# Side-chain changes in a minibinder modelled against a thioredoxin-dependent peroxiredoxin

The starting design was a 64-residue minibinder with three helices, and it had no reliably predicted position on its target. That target was a thioredoxin-dependent peroxiredoxin, a type of enzyme that reduces peroxides. All structures and outcomes described here were computed, and none was measured.

Target sequence: MLEKGMKAPEFVLKDKDGNEVSLSDFAGKKVVLYFYPKDSTPGCTKQACGFAGMYDEFIEMDVAVIGVSKDSSASHQRFAEKYNLPFILLSDPELIVIKAYDVWKEKKLYGKTGMGVVRTTYVIDENGIIEEVMPKVKTDTNAADVLNYLRKQQQT

Starting binder sequence: QKNLSEKEKQVYAVGKLYYRLMQAEETGDEAAVKTISAQLEKEADEEAMDFFEDGLFTEEFFNL

Modelled complex:
Amino acid sequence: MLEKGMKAPEFVLKDKDGNEVSLSDFAGKKVVLYFYPKDSTPGCTKQACGFAGMYDEFIEMDVAVIGVSKDSSASHQRFAEKYNLPFILLSDPELIVIKAYDVWKEKKLYGKTGMGVVRTTYVIDENGIIEEVMPKVKTDTNAADVLNYLRKQQQT
Amino acid sequence: QKNLSEKEKQVYAVGKLYYRLMQAEETGDEAAVKTISAQLEKEADEEAMDFFEDGLFTEEFFNL
């Protein structure tokens, strides 16, 4: 995993509409950047809907929410439409950004192994520096956990 | 199911449900999606679901 204090790797990826989006587009704002395995699956849907349900609170704090997966832009468009997802979904089918953020890892289940995306959420500060790393997040609590973290940061 | 532990048998059962869910999503069978999703929430180990959601189950996994 990348660590607190590291400069967040720059990226340029396409959103659900095929428009290029870069990390530097969000200079001056905090960014919640989360990585997930695959659109429209039960866990990934639960996680995305958690962020959607709290989206107004992130917007009130001037915080961008961005999800990244290896799915195509067309898949993201269907996913966002079906579940009314208001935040940005970026397509990384070549695993360039997924690998750069060190979330492409070996997974094991009862002696079977393969490579996959570790559900990880980074909070990137207004200057593009990683301020928090949440590895192996729970799909049902991740959005609330991030929001609680951000609220505590505002109190300090 | 072959010479599998009880836990391995449960993992295979979850994998079969996950496979049926993905087929229901592909065909647009929203009633099946709702039913199977609810069943997976009750029965699935989250680690197994994460493994399956990465597309890491194979014919060997289901045919063994």

Each mutant was made from, and compared with, the parent sequence, meaning the best design up to that point. All changes were in the binder.

## E53I

The modelled interface deteriorated with E53I. This change replaced an acidic side chain in helix 3 with a branched hydrocarbon, which can form neither salt bridges nor hydrogen bonds. Neither design could be placed reliably on the target, so no particular contact could account for the difference.

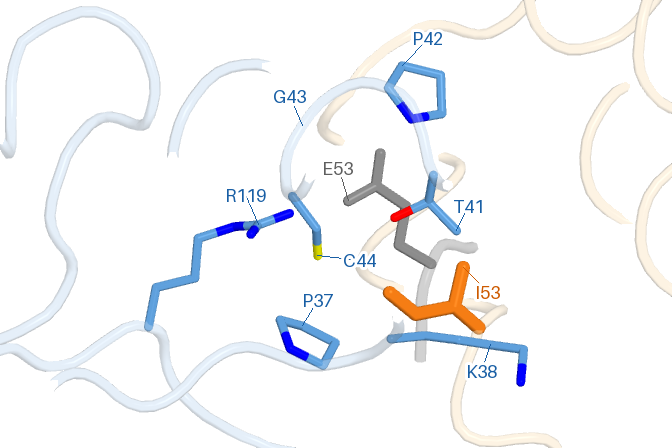
Close-up of E53I near target T41, G43, C44 and R119, with the old side chain in gray, the new one in orange and target residues in blue. Throughout, dashed lines are the polar contacts of just the one model drawn; the text follows the consensus of the predictions, so the two can differ.

## D50E

D50E left the modelled interface essentially unchanged. The helix 3 side chain kept its negative charge and grew by one methylene group. Although E50 formed a salt bridge with target K107, this brought no overall advantage over the poorly placed starting design, which remained the parent sequence.

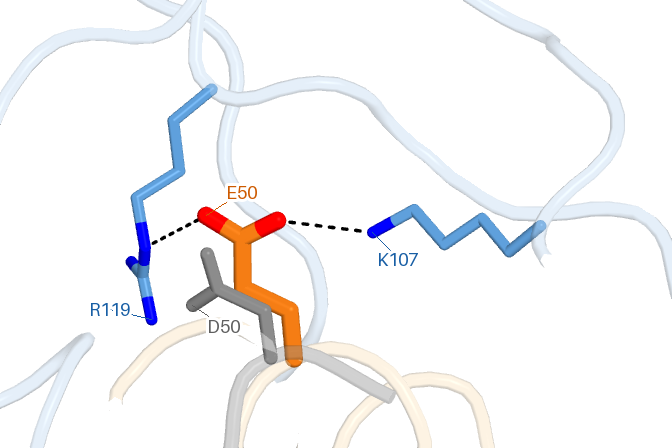
D50E is shown with target K107 and R119.

## D50A+F51L

With D50A+F51L, the modelled interface deteriorated. The mutant lost an acid and an aromatic ring from adjacent positions in helix 3, and its placement stayed uncertain. The effects of the two changes could not be separated.

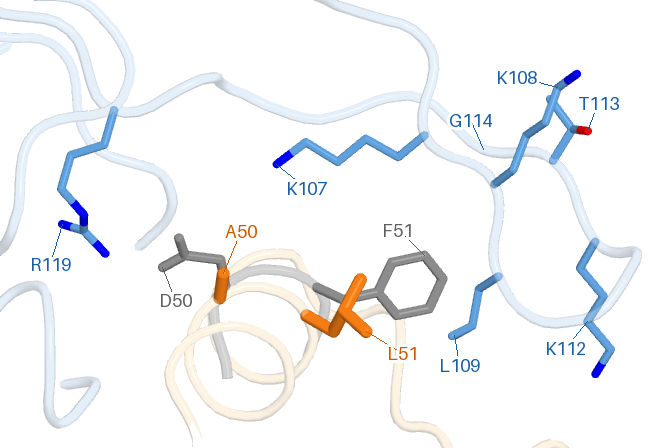
D50A+F51L is shown with target K107, K108, L109, K112 and R119.

## F51K

F51K caused the modelled interface to deteriorate. A flat, nonpolar ring gave way to a flexible, positively charged chain, and no dependable binding position emerged. Loss of hydrophobic surface was a possible cause, though there were no trustworthy contacts to confirm it.

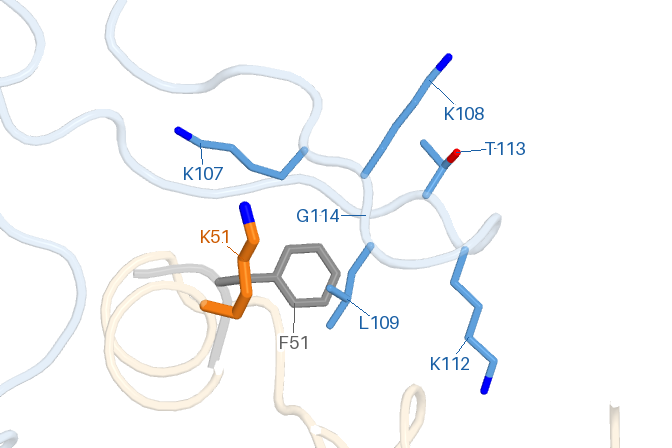
F51K is shown beside target K107, K108, L109 and K112.

## K7E+E53G

The modelled interface was much the same after K7E+E53G. Where the parent sequence had no settled contacts, E7 in helix 1 lay against target Y110, and G53 made a backbone hydrogen bond to target K70. Glycine tends to destabilize helices, which might have offset any gain. Neither change was kept.

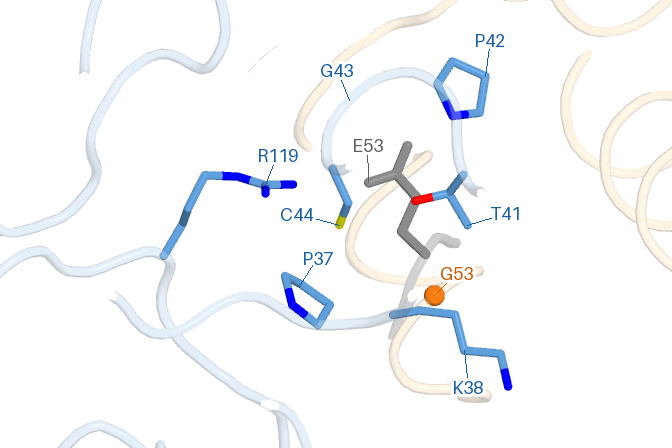
E53G is shown with target T41, P42, G43, C44 and R119.

## E47K+D54L

E47K+D54L led to a deterioration of the modelled interface. Helix 3 exchanged two acids for a lysine and a leucine, becoming markedly less negative. The binder still lacked a well-defined position, leaving the result without a structural explanation.

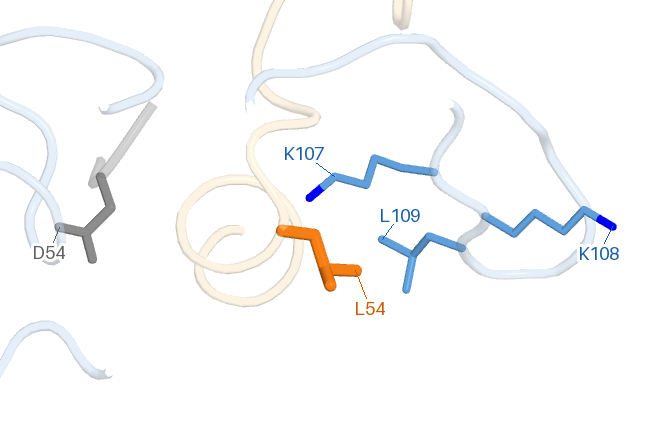
D54L is shown near target K107, K108 and L109, with the old binder superimposed on the new pose.

## L40V+F52P

Under L40V+F52P, the modelled interface deteriorated. Valine shortened a hydrophobic side chain in helix 2, while proline removed a ring and a backbone hydrogen-bond donor from helix 3. Distortion of that helix was plausible, but the uncertain pose allowed no firm conclusion about either change.

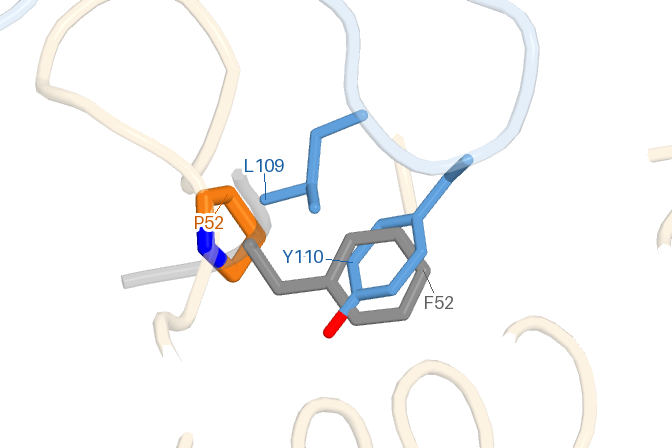
F52P is shown beside target L109 and Y110.

## E53L

The modelled interface deteriorated with E53L, and the binder's location remained unresolved. Leucine suits a helix better than isoleucine does, yet both fared worse than glutamate here. Poor helix formation was therefore an unlikely common explanation.

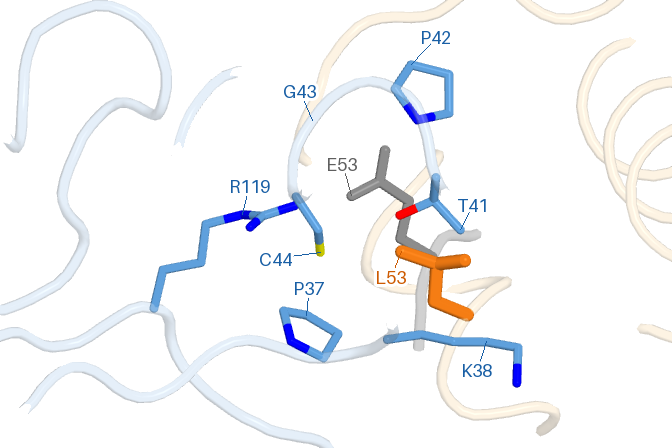
E53L is shown with target T41, G43, C44 and R119.

## E47K+E53R

E47K+E53R made the modelled interface deteriorate. Both changes reversed a negative charge in helix 3, and no reliable pose resulted. Added positive charge may have been unwelcome on this target, but neither reversal was examined alone.

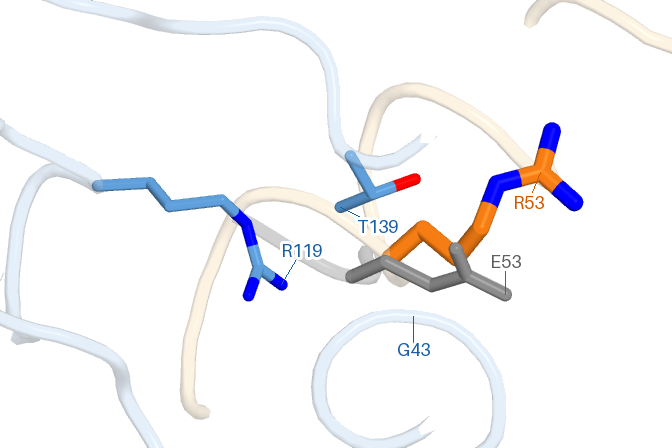
E53R is shown near target G43, R119 and T139, with the old binder superimposed on the new pose.

## D54N

With D54N, the modelled interface improved. The binder, previously without a settled position, now docked with helix 3 against the target. N54 packed against target P37, K107 and G116 and formed a hydrogen bond to the backbone of V117.

Asparagine is about the size of aspartate, but it is neutral and can donate hydrogen bonds. It probably suited this spot because it could pair with the target backbone without burying a charge. This mutant became the parent sequence.

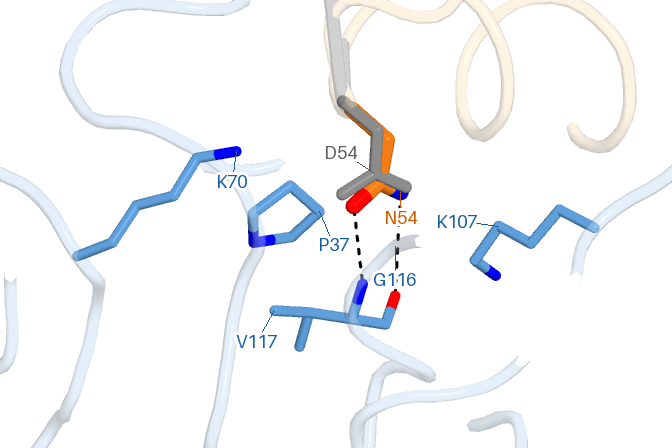
D54N is shown with target P37, K107, G116 and V117.

## E53D

E53D produced no appreciable shift in the modelled interface. E53 had rested on target T41, hydrogen-bonded to the backbone of G43 and formed a salt bridge with R119. The shorter D53 kept these interactions, added packing against P37 and C44, and made further hydrogen bonds to T41 and the C44 backbone.

Elsewhere, binder D50 gained a salt bridge with target R119, and binder Y18 moved from target T41 to P42. However, binder E46 came close to target D140, and repulsion between these acids may have cancelled the gains. The parent sequence was retained.

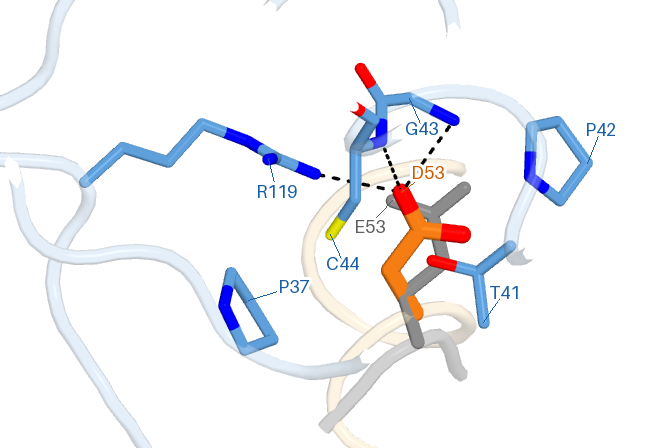
E53D is shown among target P37, T41, G43, C44 and R119.

## E46Q+E53D

The modelled interface improved with E46Q+E53D. D53 made the same contacts as in the preceding mutant. In helix 3, E46 had formed a salt bridge with target K138, whereas Q46 simply packed against that lysine and preserved the hydrogen bond to the T139 backbone. Binder D50 switched its salt bridge from target K107 to R119, and binder V11 met target L109 as binder E47 left it.

Since E53D alone had been neutral, E46Q made the difference in this background. The uncharged amide probably avoided repulsion from target D140 while still hydrogen-bonding. Both changes were carried forward.

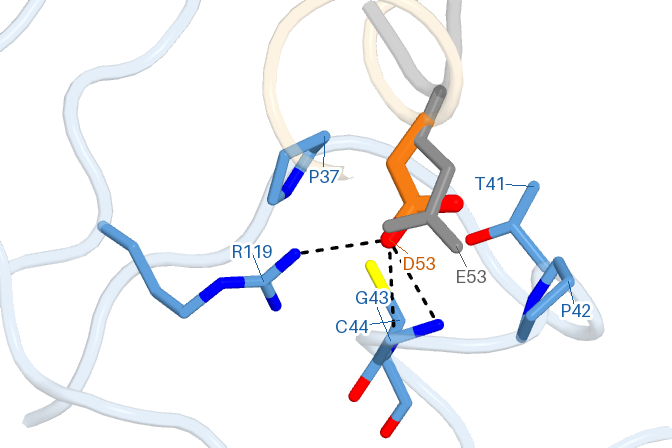
E53D, from the double mutant, is shown with target P37, T41, G43, C44 and R119.

## L21I+D50N

L21I+D50N brought a deterioration in the modelled interface. In helix 1, I21 lay against target P42 just as L21 had, although binder M49 lost contact with that proline. N50 gave up the salt bridge to target R119 and instead hydrogen-bonded to K107 and the V117 backbone. These bonds may have been a poor substitute for the charge pair, but a contribution from L21I could not be excluded. The mutant was discarded.

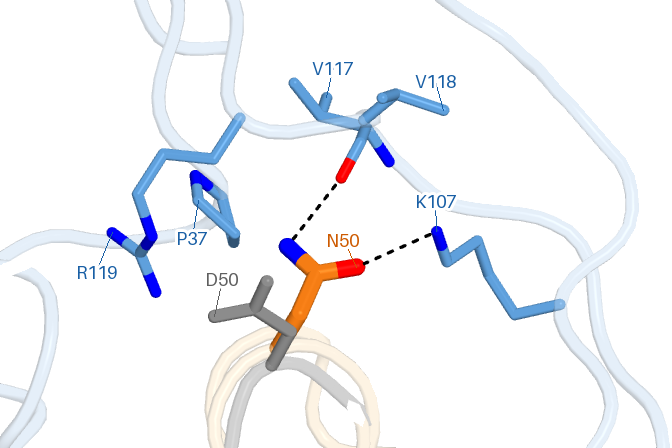
D50N is shown with target K107, V117 and R119.

## D53N

After D53N, the modelled interface deteriorated sharply, and the binder could no longer be placed with confidence. D53 had linked target T41, the backbone of G43 and C44, and R119. A carboxylate can accept hydrogen bonds at both oxygens while pairing with arginine; an amide has one oxygen and no charge.

Because the size hardly changed, the loss of the carboxylate was the likely cause. The same exchange had helped at neighbouring position 54, showing how local these preferences were. D53 stayed in the parent sequence.

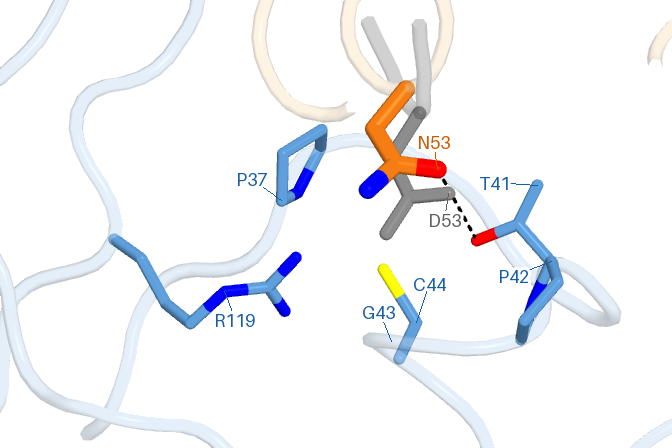
D53N is shown with target P37, T41, G43, C44 and R119.

## L4D+N54M

The modelled interface deteriorated with L4D+N54M. Position 4, in a loop, had no persistent contact with the target before or after. M54 maintained packing against target P37 and G116 and also reached K107, but lost the hydrogen bond to the V117 backbone. Extra packing by binder Y18, Q46 and E47 did not compensate. The missing bond was the more direct explanation, although L4D could have affected the binder's fold. Neither change was kept.

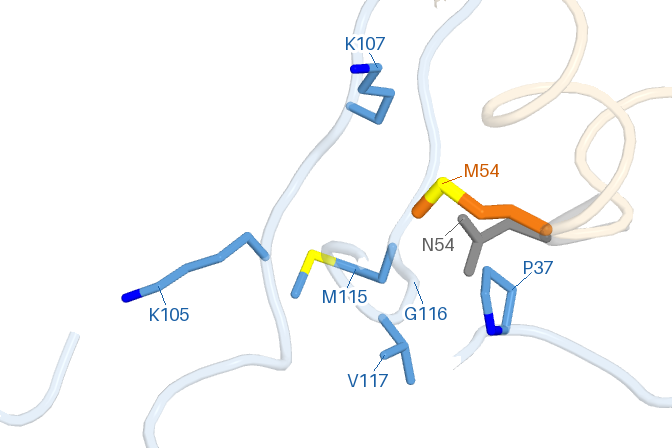
N54M is shown with target P37, K107, G116 and V117.

## S37M+E41L

S37M+E41L improved the modelled interface. Both positions lie in helix 2, one turn apart. S37 had made no lasting contact, while M37 reached target P42 and T45. E41 had formed a salt bridge with target K46, whereas L41 packed against both that lysine and P42. Binder L40 also came to rest on P42, binder E47 returned to target L109, and binder E60 paired with target K112.

A proline ring and the hydrocarbon part of a lysine are good partners for nonpolar side chains, so covering them probably outweighed the lost salt bridge. The changes entered the parent sequence together, and their separate contributions were unknown.

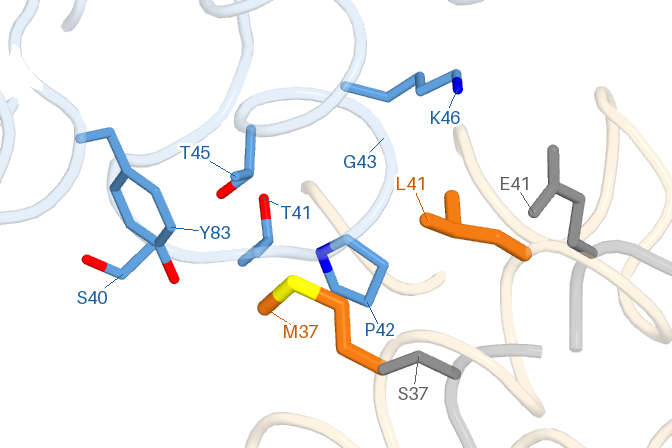
S37M+E41L is shown with target P42, T45 and K46.

## E25D+D50L

With E25D+D50L, the modelled interface deteriorated severely. In helix 1, E25 had only grazed target S40, while D25 hydrogen-bonded to it and formed a salt bridge with K82. L50, however, lost the salt bridge to target R119 and scarcely reached that residue. Binder Q46 also lost its packing against target K138 and its hydrogen bonds to T139, while binder Y18 and M22 gained packing around target T41.

The binder seemed to have shifted toward helix 1 at the expense of helix 3. Removal of the acid at position 50 was a plausible cause, though it was not tested alone. The parent sequence was retained.

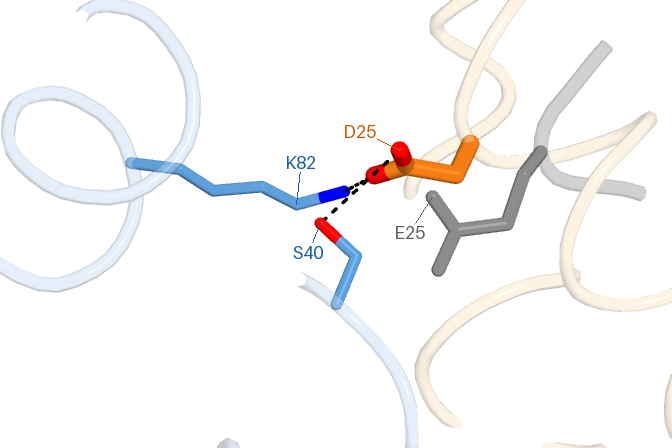
E25D is shown with target S40 and K82.

## L40I

The modelled interface improved with L40I, which was carried forward. Leucine and isoleucine both packed against target P42, so the contacts did not explain the gain. Moving the branch point nearer the backbone may have given helix 2 a closer fit to the proline ring.

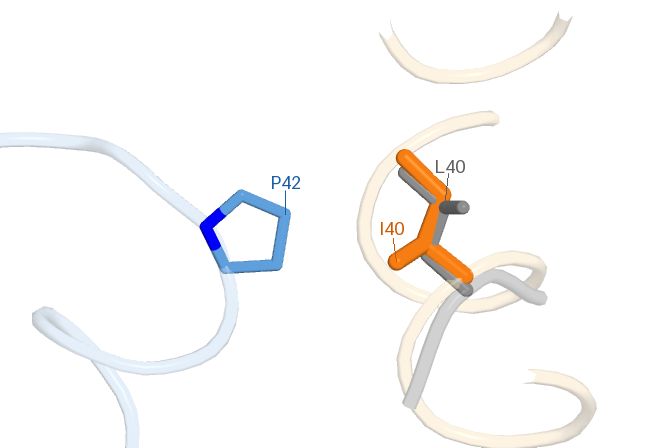
L40I is shown beside target P42.

## F51Y

F51Y left the modelled interface about as it was. F51 lay against target K107, K108, L109 and K112, and Y51 kept all of these except K112. The added hydroxyl found no hydrogen-bond partner on the target, suggesting that the ring supplied the useful packing. Phenylalanine was retained.

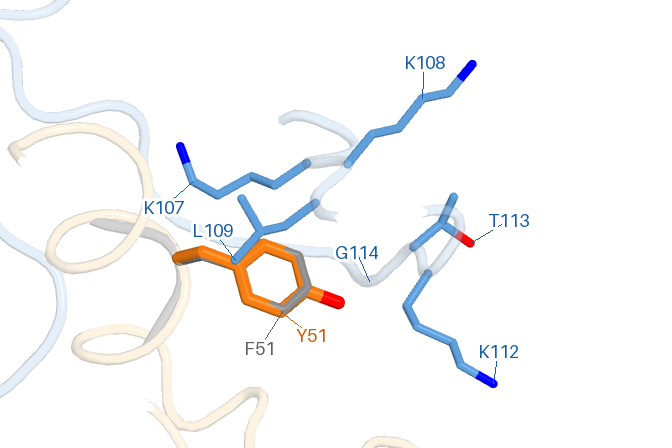
F51Y is shown with target K107, K108, L109 and K112.

## The final design

The best design was the L40I mutant, which carried S37M+L40I+E41L+E46Q+E53D+D54N relative to the start. Its modelled interface had improved greatly, and its pose was predicted with confidence.

Final binder sequence: QKNLSEKEKQVYAVGKLYYRLMQAEETGDEAAVKTIMAQILKEADQEAMDFFDNGLFTEEFFNL

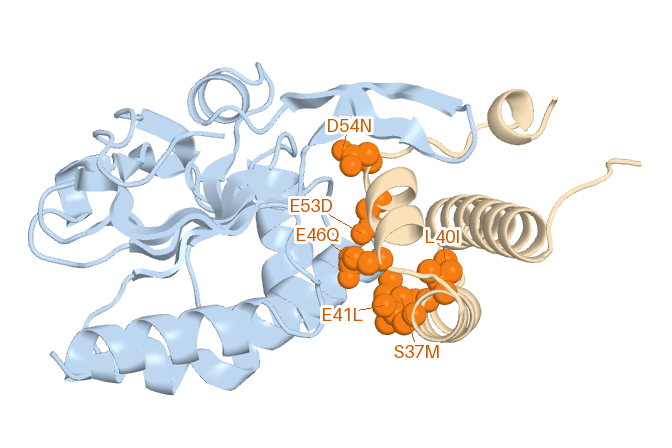
The final complex is shown with the target in pale blue, the binder in pale orange and the side chains that differ from the start as orange spheres.

## What the target wants from a binder

The predictions favored a polar core on binder helix 3. Position 53 called for an acid to meet target T41, the G43 and C44 backbone, and R119; aspartate made the fuller network, though alone it did no better than glutamate. Position 54 favored a small neutral amide that could hydrogen-bond to the V117 backbone. Alongside D53, position 46 favored neutral glutamine near target K138, T139 and D140. An acid at position 50, paired with R119, also appeared useful, although it was only removed together with other changes.

Nonpolar packing was favored on either side of this core. Binder M37, I40 and L41 joined Y18 and L21 around target P42. On the other side, binder V11, F51 and F52 covered target L109, with phenylalanine and tyrosine serving about equally at position 51.

The predictions argued most clearly against replacing D53 with asparagine. They also disfavored isoleucine or leucine at position 53 and lysine at position 51. Less certainly, they argued against a hydrophobic residue at position 54, a neutral one at position 50, added positive charge on helix 3 and a proline within it.